# Fitting a minibinder to a bacterial epimerase/dehydratase

How can a small helical protein cover an exposed hydrophobic helix while accommodating the arginines and polar loops around it? That is the problem posed by this site on a bacterial NAD-dependent epimerase/dehydratase family protein. Plausible as they may be, all structures and binding effects here are computed, not measured.

Target: MTSSVAGRADTVRVITGASGHIGGVLARMLVHRFGPGQVRAIHRGRRGTAADLGIGWVHGELQDAESLNAAFKGAEVVYHLAALISLHGDRAEEFHRTNVLGTRNVVAAALAAGVRRLVHVSSIHAYDQEPADEVLDESRGPAHDPHDPYGLSKAAGEVEVRRGIEKGLDAVIVNPTSVIGPYDAGPSHMGQLFLDLYRRRIPALVAGGYDWVDVRDVASATMAAETQARCGENHLVSGHWQTMGKLAELAEQATGVASPRLRFPVSLAQLWAPCQVFLDRRRGRRPLYTPMAVRVMAAGNRRVSNAKARQTLGLNPRPLAETVNDTYRWFDEHGMLDEPG

Starting binder: MSQSLQVKIVLTGLFSLFVAYGGDADSLKDMLEALDEYVIYSDVSSSNEDLVDEFFDALDDYVSSHSSSSSSLSKMKKLIKKYRKKIKKRLKKR

Predicted structure:
């Protein structure tokens, strides 16, 4: 289980974003590998599924450099996962503050602490999304569309990591696609989709889809990047591209709850999306079909290479059906499925 | 369908929903944020600038005519001015 430590309690792995979906699974894996005494997590109030792991929780804020300096003292490795992911409204300033300036602060704190490595979790959206009809791999340039503030912020965050490398930081980057899977206590935006399918709250599905990747595969690849990746390199961590329709079929197979049969053309979804966003906000619900989400489902890259992550990080993507089954089992075991009636 | 017709439909739908939900400052903010996101991610072109100006003129008139207090009116006028400027800037980049 745990290996002996040569007289030191000082091989600490620090996680920003441990309260999130990937972060909670990563924390669990690090505890299994190194023991709870070697894992420190940064929180801003919520602890997520990692709350019961017996790890060291330290309050920290990405905009508070002193809190990060304190939290990173003695750290061997920092895993930076904390980010703002918003699918509605103009969040350019918030994206910049959190995803760019926040990452700058993490890089500075990692340098000051003398960490052996920073593992930065970015996104497929940090890449130029054009052309969509070619394979997206790590040779693709950075996001530069001024109309995509989220993508711009992720790309600019990676620039901050590279500036740290120029100052002597050893850092590597992991770029996941659309993350799903068990341990989704929030739930995440994508996790809410599975609950809404179960609760029959989705009357129709938009034509289109995403590349879907299991959270456990992402966390495993992220942990492997600590030792197996070369400094300065990006690693796409993709799973399987599939339509919303196929995902809903798998959900029906997993739960026995009938999935929506109606398909909504992308052109009509684009027209309706702004009204749907307004309605969801007025009803206190998280918007699912936003203009951004519809654009990604309709025109996003369908072929996202994971060859480098497979070769370097040991990525072996779980079949999508397994991920969906395990997601619903986890929700059921944790009382998150309402009785359908 | 031309983009101008699509924009007209979206603007009409959002305005109608804003009115239906009370036409207050909270509904105004939610509506304007939804509109801003639509402009961003649906690549609304600068050729629609006149439609958007007409929408904001109508919105300003509505808020002036239906405000229940001077405090509420001031807040809504500030939101309208903020988002009119923001969206106009986005359109000029197209």
């Amino acid at each position: 289980m745990t290996s002996s430590v040569a007289g030191r309690a000082d091989t600490v792995r620090v996680i920003t974003g441990a309260s999130g979906h990937i972060g909670g699974v990563l924390a669990r894996m690090l505890v299994h590998r190194f023991g709870p005494g070697q894992v420190r997590a940064i929180h801003r109030g919520r602890r997520g599924t990692a709350a019961d792991l017996g790890i060291g929780w330290v309050h920290g804020e990405l905009q508070d450099a002193e809190s990060l300096n304190a939290a990173f003292k003695g750290a061997e490795v920092v895993y930076h996962l904390a980010a703002l992911i918003s699918l509605h409204g103009d969040r350019a300033e918030e994206f910049h503050r959190t995803n760019v300036l926040g990452t700058r602060n993490v890089v500075a704190a990692a340098l000051a602490a003398g960490v052996r490595r920073l593992v930065h979790v970015s996104s497929i959206h940090a890449y130029d999304q054009e052309p969509a009809d070619e394979v997206l791999d790590e040779s693709r340039g950075p996001a530069h569309d001024p109309h995509d503030p989220y993508g711009l912020s992720k790309a600019a965050g990676e620039v901050e990591v590279r500036r740290g490398i120029e100052k002597g930081l050893d850092a590597v980057i992991v770029n996941p696609t659309s993350v799903i899977g068990p341990y989704d206590a929030g739930p995440s935006h994508m996790g809410q989709l599975f609950l809404d399918l179960y609760r029959r709250r989705i009357p129709a599905l938009v034509a289109g889809g995403y590349d879907w990747v299991d959270v456990r595969d992402v966390a495993s690849a992220t942990m492997a990047a600590e030792t197996q990746a070369r400094c300065g390199e990006n690693h796409l961590v993709s799973g399987h591209w599939q339509t919303m329709g196929k995902l809903a079929e798998l959900a029906e197979q997993a739960t026995g709850v009938a999935s929506p049969r109606l398909r909504f053309p992308v052109s009509l979804a684009q027209l309706w999306a702004p009204c749907q966003v307004f309605l969801d906000r007025r009803r206190g619900r998280r918007p699912l079909y936003t203009p951004m989400a519809v654009r990604v489902m309709a025109a996003g890259n369908r072929r996202v290479s994971n060859a480098k992550a497979r070769q370097t990080l040991g990525l072996n993507p779980r079949p999508l059906a397994e991920t969906v089954n395990d997601t619903y089992r986890w929700f059921d075991e944790h009382g998150m499925l309402d009785e359908p009636g | 369908m031309s983009q101008s017709l699509q924009v007209k439909i979206v603007l009409t739908g959002l305005f109608s929903l804003f009115v239906a939900y009370g036409g207050d400052a909270d509904s105004l903010k939610d509506m304007l944020e939804a509109l801003d996101e639509y402009v961003i991610y649906s690549d609304v072109s600068s050729s629609n600038e006149d439609l958007v100006d007409e929408f904001f003129d109508a919105l300003d008139d509505y808020v002036s005519s239906h405000s229940s207090s001077s405090s509420s009116l001031s807040k809504m006028k500030k939101l309208i001015k903020k988002y009119r400027k923001k969206i106009k800037k986005r359109l000029k980049k197209r």

Labels such as F278 always denote target residues; binder residues go by position. Each mutant is built from and compared with the working design, the best so far.

## Mutant 1

The changes are Y to F at position 21, K to E at 29 and E to M at 37. Position 21 rests against F278, L279 and R282, 37 touches P291, and 29 has no steady partner. Is binding predicted to weaken or strengthen?

Result: Neither, so the starting binder stays. Phenylalanine keeps tyrosine's contacts, suggesting the hydroxyl is dispensable here. Methionine adds L87, H88, V277 and T290 without evident benefit.

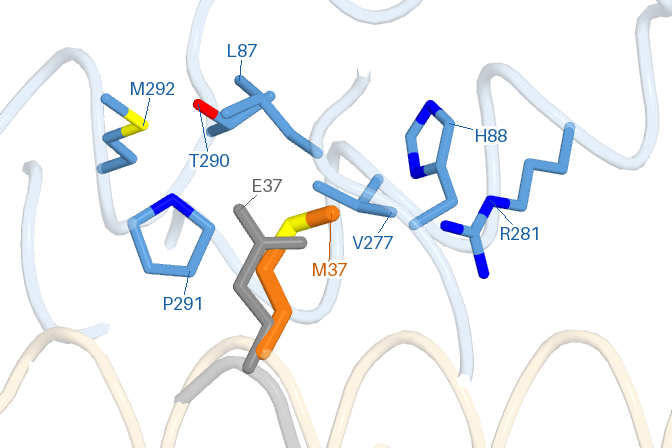
E to M at position 37 near H88 and P291, with the old side chain gray, the new orange and target residues blue. The close-ups each come from a single predicted structure, whose polar contacts are dashed; the text goes by what most predictions agree on, which may be fewer bonds.

## Mutant 2

L to V at position 17 accompanies Y to N at 41 and K to N at 86. The leucine touches C275, F278 and L279; the tyrosine, P149, P291, M292 and R295; the lysine pairs with D90. True or false: predicted binding suffers.

Result: True, greatly, and no reliable pose emerges. Smaller side chains and a missing charge could each contribute.

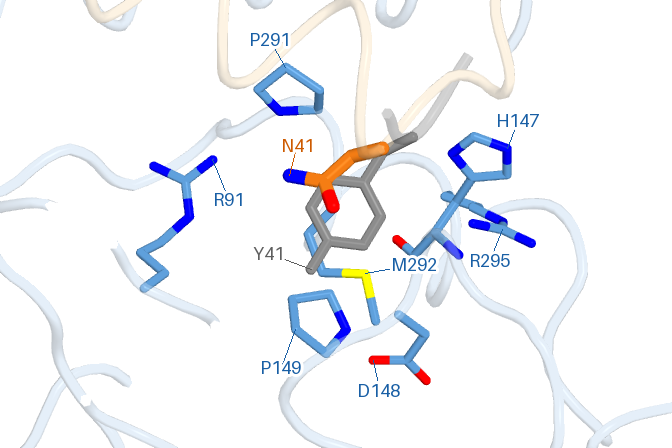
Y to N at position 41, with P149, P291 and M292.

## Mutant 3

Take L to W at position 14, Y to L at 21 and Y to F at 38. Positions 14 and 38 touch P274, 14 also meets C275, and 21 covers F278. Is this predicted to bind better?

Result: No, far worse, with its placement uncertain. Tryptophan may crowd the target helix, though no change is isolated.

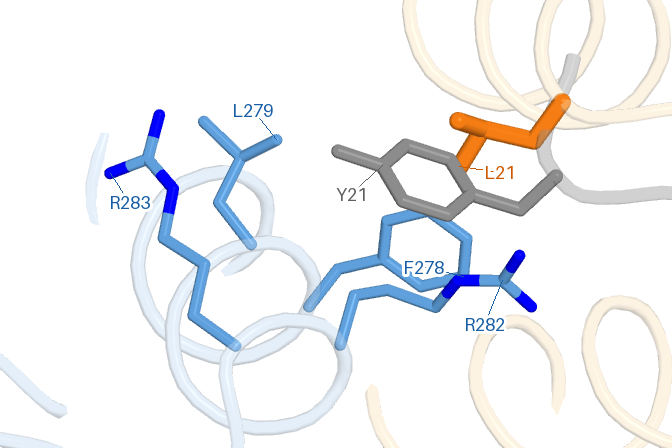
Y to L at position 21, with F278, L279 and R282.

## Mutant 4

Here I to M at position 9, which lacks steady contact, joins Y to K at 21 and D to Q at 30. Both 21 and 30 touch R282, the aspartate through a salt bridge. Does modelled binding weaken or strengthen?

Result: It weakens sharply, leaving no dependable pose. Removing an acid and adding a base beside arginine plausibly causes repulsion.

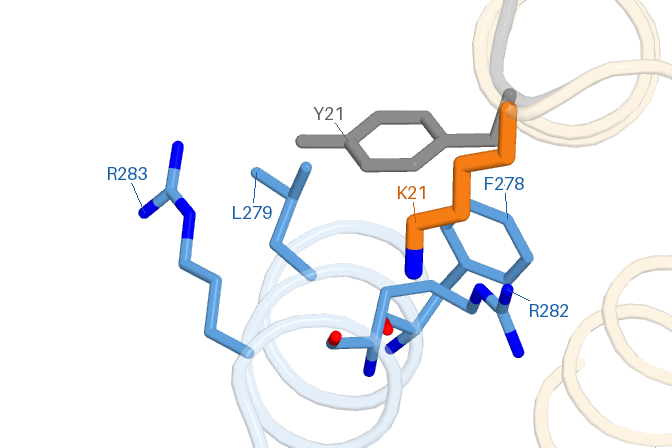
Y to K at position 21, laid onto the working design's pose near F278 and R282.

## Mutant 5

This combines Y to V at position 21, D to R at 36 and Y to F at 41. The tyrosines cover F278 and P291 respectively; 36 has no steady partner. True or false: predicted binding drops.

Result: True, steeply, and the model cannot place the binder reliably. Valine's short reach or the missing hydroxyl at 41 may matter.

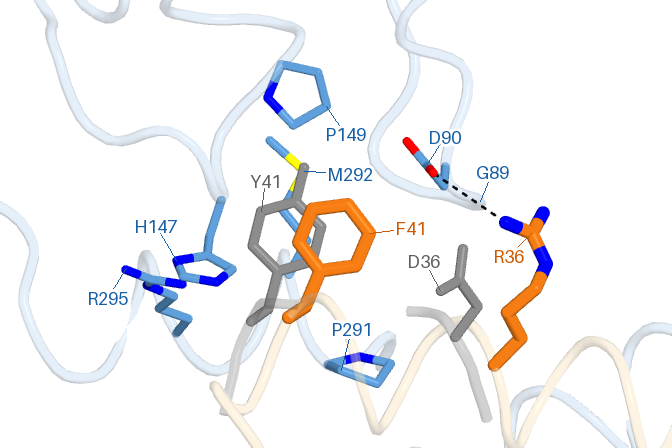
Y to F at position 41 and D to R at 36, with D90, P149 and P291.

## Mutant 6

Consider Q to S at position 6, K to S at 93 and R to Q at 94. Position 6 touches L271, while 93 grazes H147 and 94 hydrogen-bonds to it. Is better binding predicted?

Result: No, comparable; the working design stands. Contact fades at 6 and 93, but glutamine preserves the hydrogen bond, so 94 apparently needs no charge.

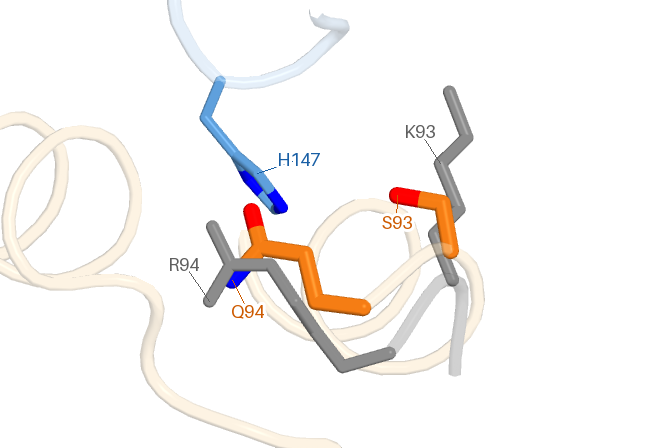
R to Q at position 94 and K to S at 93, beside H147.

## Mutant 7

The changes are V to F at position 10, S to T at 27 and Y to R at 41. Valine touches L271 and P274, serine hydrogen-bonds to R282, and tyrosine lies against R295 and its neighbors. Does predicted binding weaken or strengthen?

Result: It weakens greatly, without a credible pose. Crowding at 10 or repulsion from R295 could be responsible.

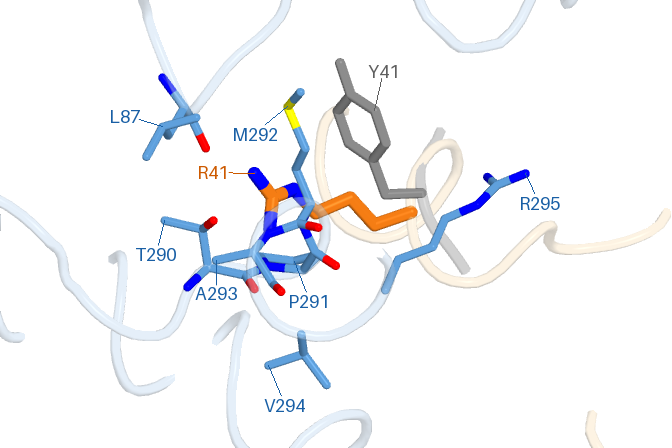
Y to R at position 41, laid onto the working design's pose near P291 and R295.

## Mutant 8

Q to K at position 6 comes with S to A at 27 and L to A at 28. Position 6 touches L271, 27 meets F278 and R282, and 28 has no steady contact. True or false: this costs predicted binding.

Result: False; it gains, becoming the working design. Position 27 loses its R282 hydrogen bond, but new ones link the binder's backbone at 40 and 42 to H147, and tyrosine 41 to the G89 backbone. Helix-favoring alanine may help reseat the second helix, though credit cannot be assigned.

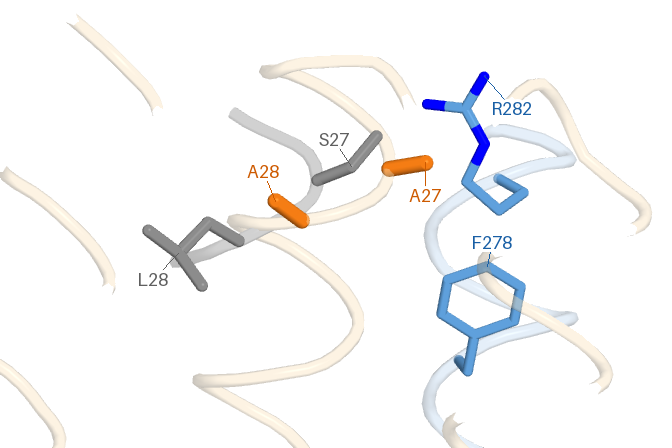
S to A at position 27 and L to A at 28, with F278 and R282.

## Mutant 9

Take L to V at position 17, E to D at 37 and R to M at 94. Leucine spans C275, F278 and L279; glutamate now engages H88, G89 and R281; arginine touches H147. Is better binding predicted?

Result: No, far worse. Valine retains only F278, and aspartate keeps the G89 hydrogen bond but loses the R281 salt bridge. Both are probably too short.

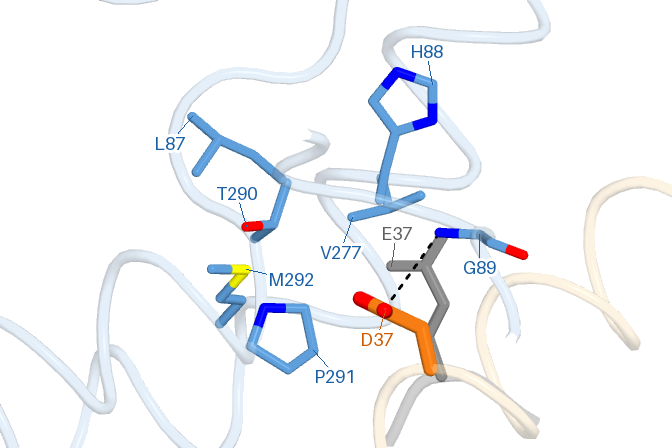
E to D at position 37, with H88, G89 and P291.

## Mutant 10

K to S at position 6 joins Y to F at 21 and A to S at 27. Position 6 touches L271, and the others meet F278. Does modelled binding weaken or strengthen?

Result: It weakens greatly. Serine 6 scarcely reaches L271, and the hydrogen bonds gained in mutant 8 disappear. Each new residue was tolerated earlier, so the loss probably reflects undoing that arrangement.

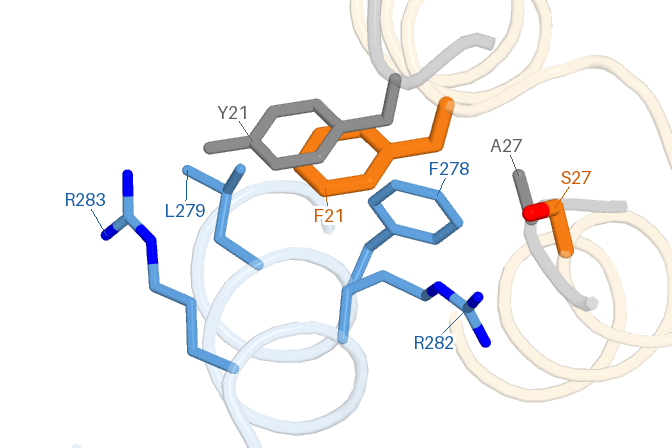
Y to F at position 21 and A to S at 27, with F278 and R282.

## Mutant 11

The changes are L to N at position 14, I to L at 40 and R to F at 90. Leucine touches P274 and C275, isoleucine meets D90 and H147, and arginine pairs with D90. True or false: predicted binding falls.

Result: True, substantially. Leucine 40 shifts toward P149 and phenylalanine toward P146 and H147. The D90 salt bridge goes, as do hydrogen bonds from 37 and 41 to G89. Polar asparagine keeps its hydrophobic neighbors but probably suits them poorly.

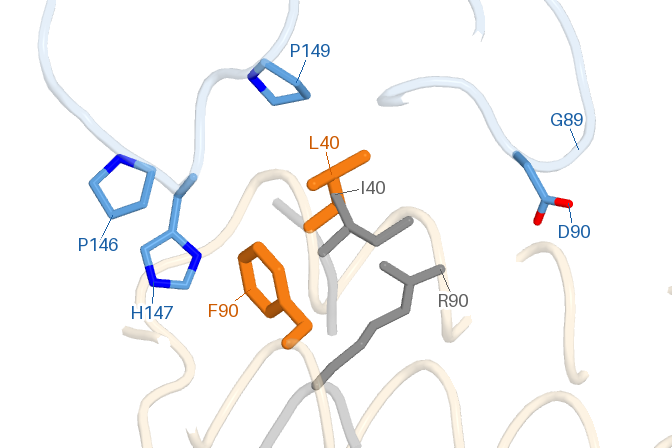
I to L at position 40 and R to F at 90, with D90, H147 and P149.

## Mutant 12

Consider Y to E at position 21, E to K at 33 and N to H at 48. Tyrosine covers F278, L279 and R282, glutamate pairs with R281, and 48 has no steady partner. Is better binding predicted?

Result: Yes, and this becomes the working design. Glutamate 21 keeps tyrosine's packing and adds a salt bridge and backbone hydrogen bond with R282, while 14 and 18 gain contact with F278. These gains plausibly outweigh placing lysine beside the positive R281.

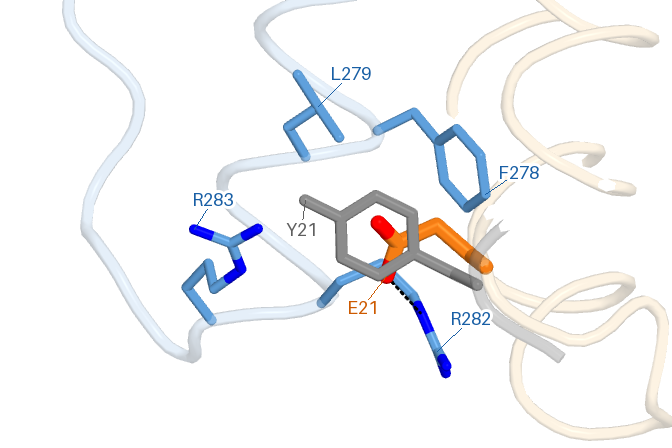
Y to E at position 21, with F278, L279 and R282.

## Mutant 13

E to I at position 21 accompanies A to L at 27 and V to Y at 44. Glutamate pairs with R282, alanine brushes F278 and R282, and valine grazes H147. Does predicted binding weaken or strengthen?

Result: It weakens sharply, and the pose is unresolved. Isoleucine cannot form the salt bridge, and the larger residues may not fit.

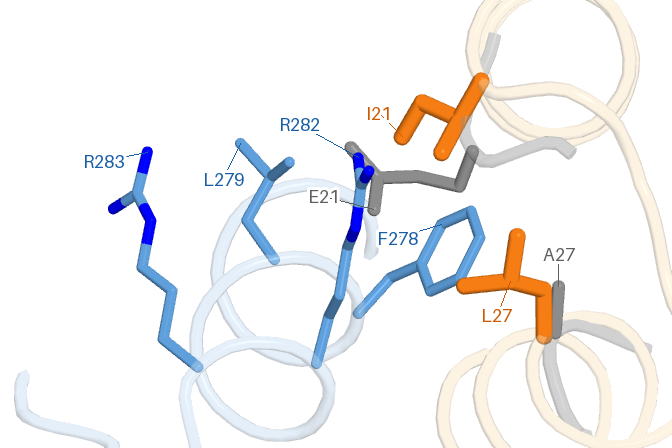
E to I at position 21 and A to L at 27, with F278 and R282.

## Mutant 14

Take L to F at position 14, I to E at 40 and S to Y at 42. Leucine touches P274, C275 and F278, isoleucine touches D90 and P149, and both 40 and 42 bond to H147 through their backbones. True or false: predicted binding suffers.

Result: True, heavily. Tyrosine reaches Q270, P274 and P291, but 14 loses C275, 40 comes loose, and 41 loses G89 and M292. Added bulk, or an acid near D90, may unseat the binder.

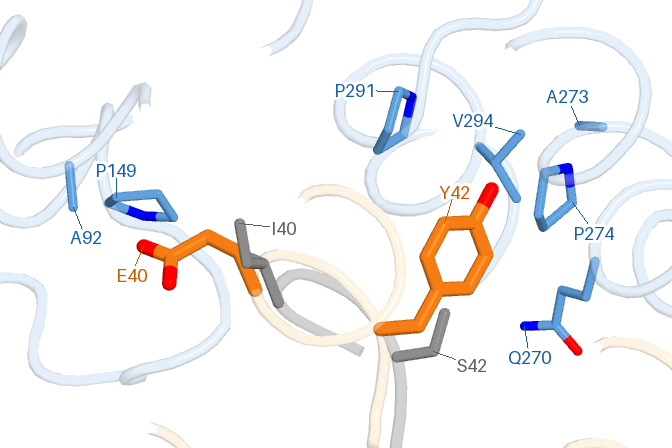
S to Y at position 42 and I to E at 40, with P149, Q270 and P274.

## Mutant 15

The changes are D to E at position 26, E to K at 37 and D to Q at 43. Position 26 grazes R282, while 37 and 43 pair with R281 and R295 respectively. Is better binding predicted?

Result: No, far worse, with no trustworthy pose. Removing the acidic partners of both arginines is the likely cause.

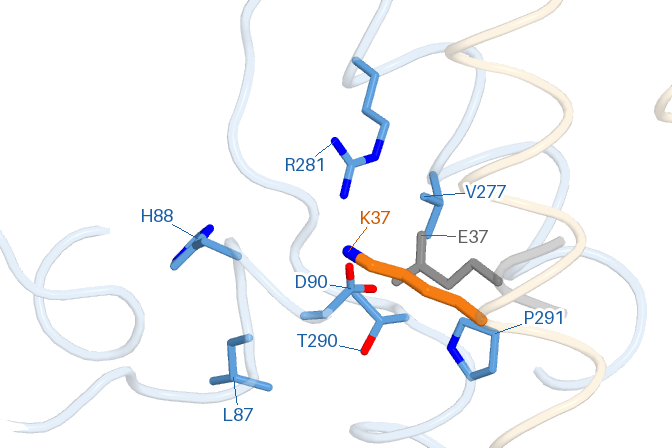
E to K at position 37, with H88, D90 and R281.

## Mutant 16

This combines E to Q at position 21, K to E at 33 and E to M at 37. The glutamates pair with R282 and R281 respectively, and lysine also lies against R281. Does modelled binding weaken or strengthen?

Result: It weakens. Position 33 regains its salt bridge, but 21 and 37 lose theirs, and hydrogen bonds from 37 and 41 to G89 and from 40 to H147 vanish. Methionine may have been tolerated in mutant 1 because glutamate 37 had not yet made these polar contacts.

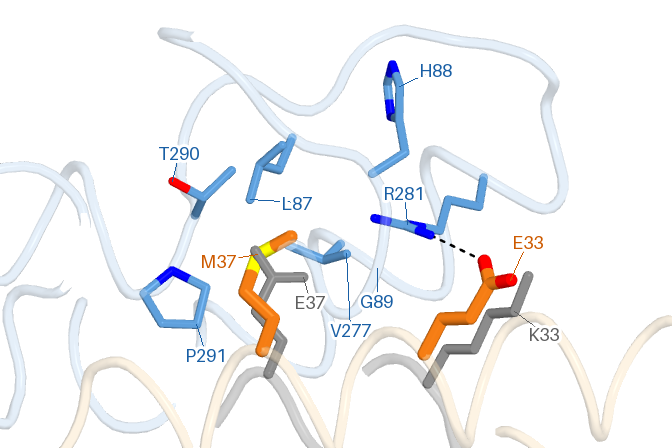
E to M at position 37 and K to E at 33, with G89, R281 and P291.

## What this target wants

The best design is mutant 12, which also carries the changes of mutant 8. It is predicted to bind far better than the start, with a confidently modelled interface.

Final binder: MSQSLKVKIVLTGLFSLFVAEGGDADAAKDMLKALDEYVIYSDVSSSHEDLVDEFFDALDDYVSSHSSSSSSLSKMKKLIKKYRKKIKKRLKKR

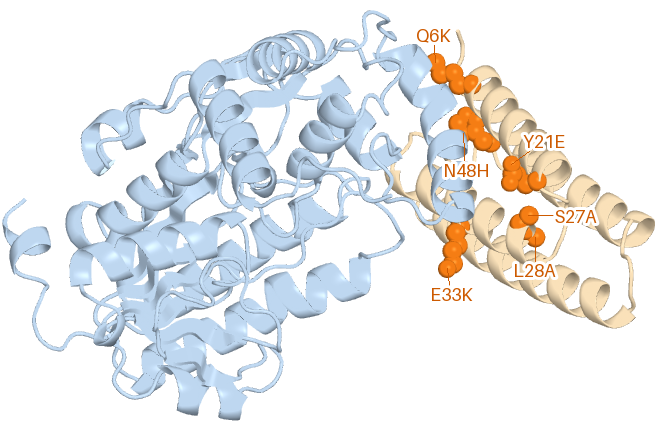
The final complex, target pale blue and binder pale orange, with side chains differing from the start as orange spheres.

Since changes came in groups, preferences at single positions are inferences. The predictions favor moderately sized hydrophobic residues along L271 to L279: valine at 10 and leucines at 14 and 17, with positions 18, 31 and 34 helping enclose F278. Around this patch they favor acids, at 21 and 30 for R282, at 37 for R281 and at 43 for R295. Glutamate at 37 can reach both R281 and G89.

At the loops, they favor isoleucine at 40, tyrosine at 41, backbone hydrogen bonds to H147, and basic residues at 86 and 90 facing D90. They disfavor aromatics at 10 or 14, valine at 17, lysine at 21 or 37, and each tested replacement for tyrosine 41.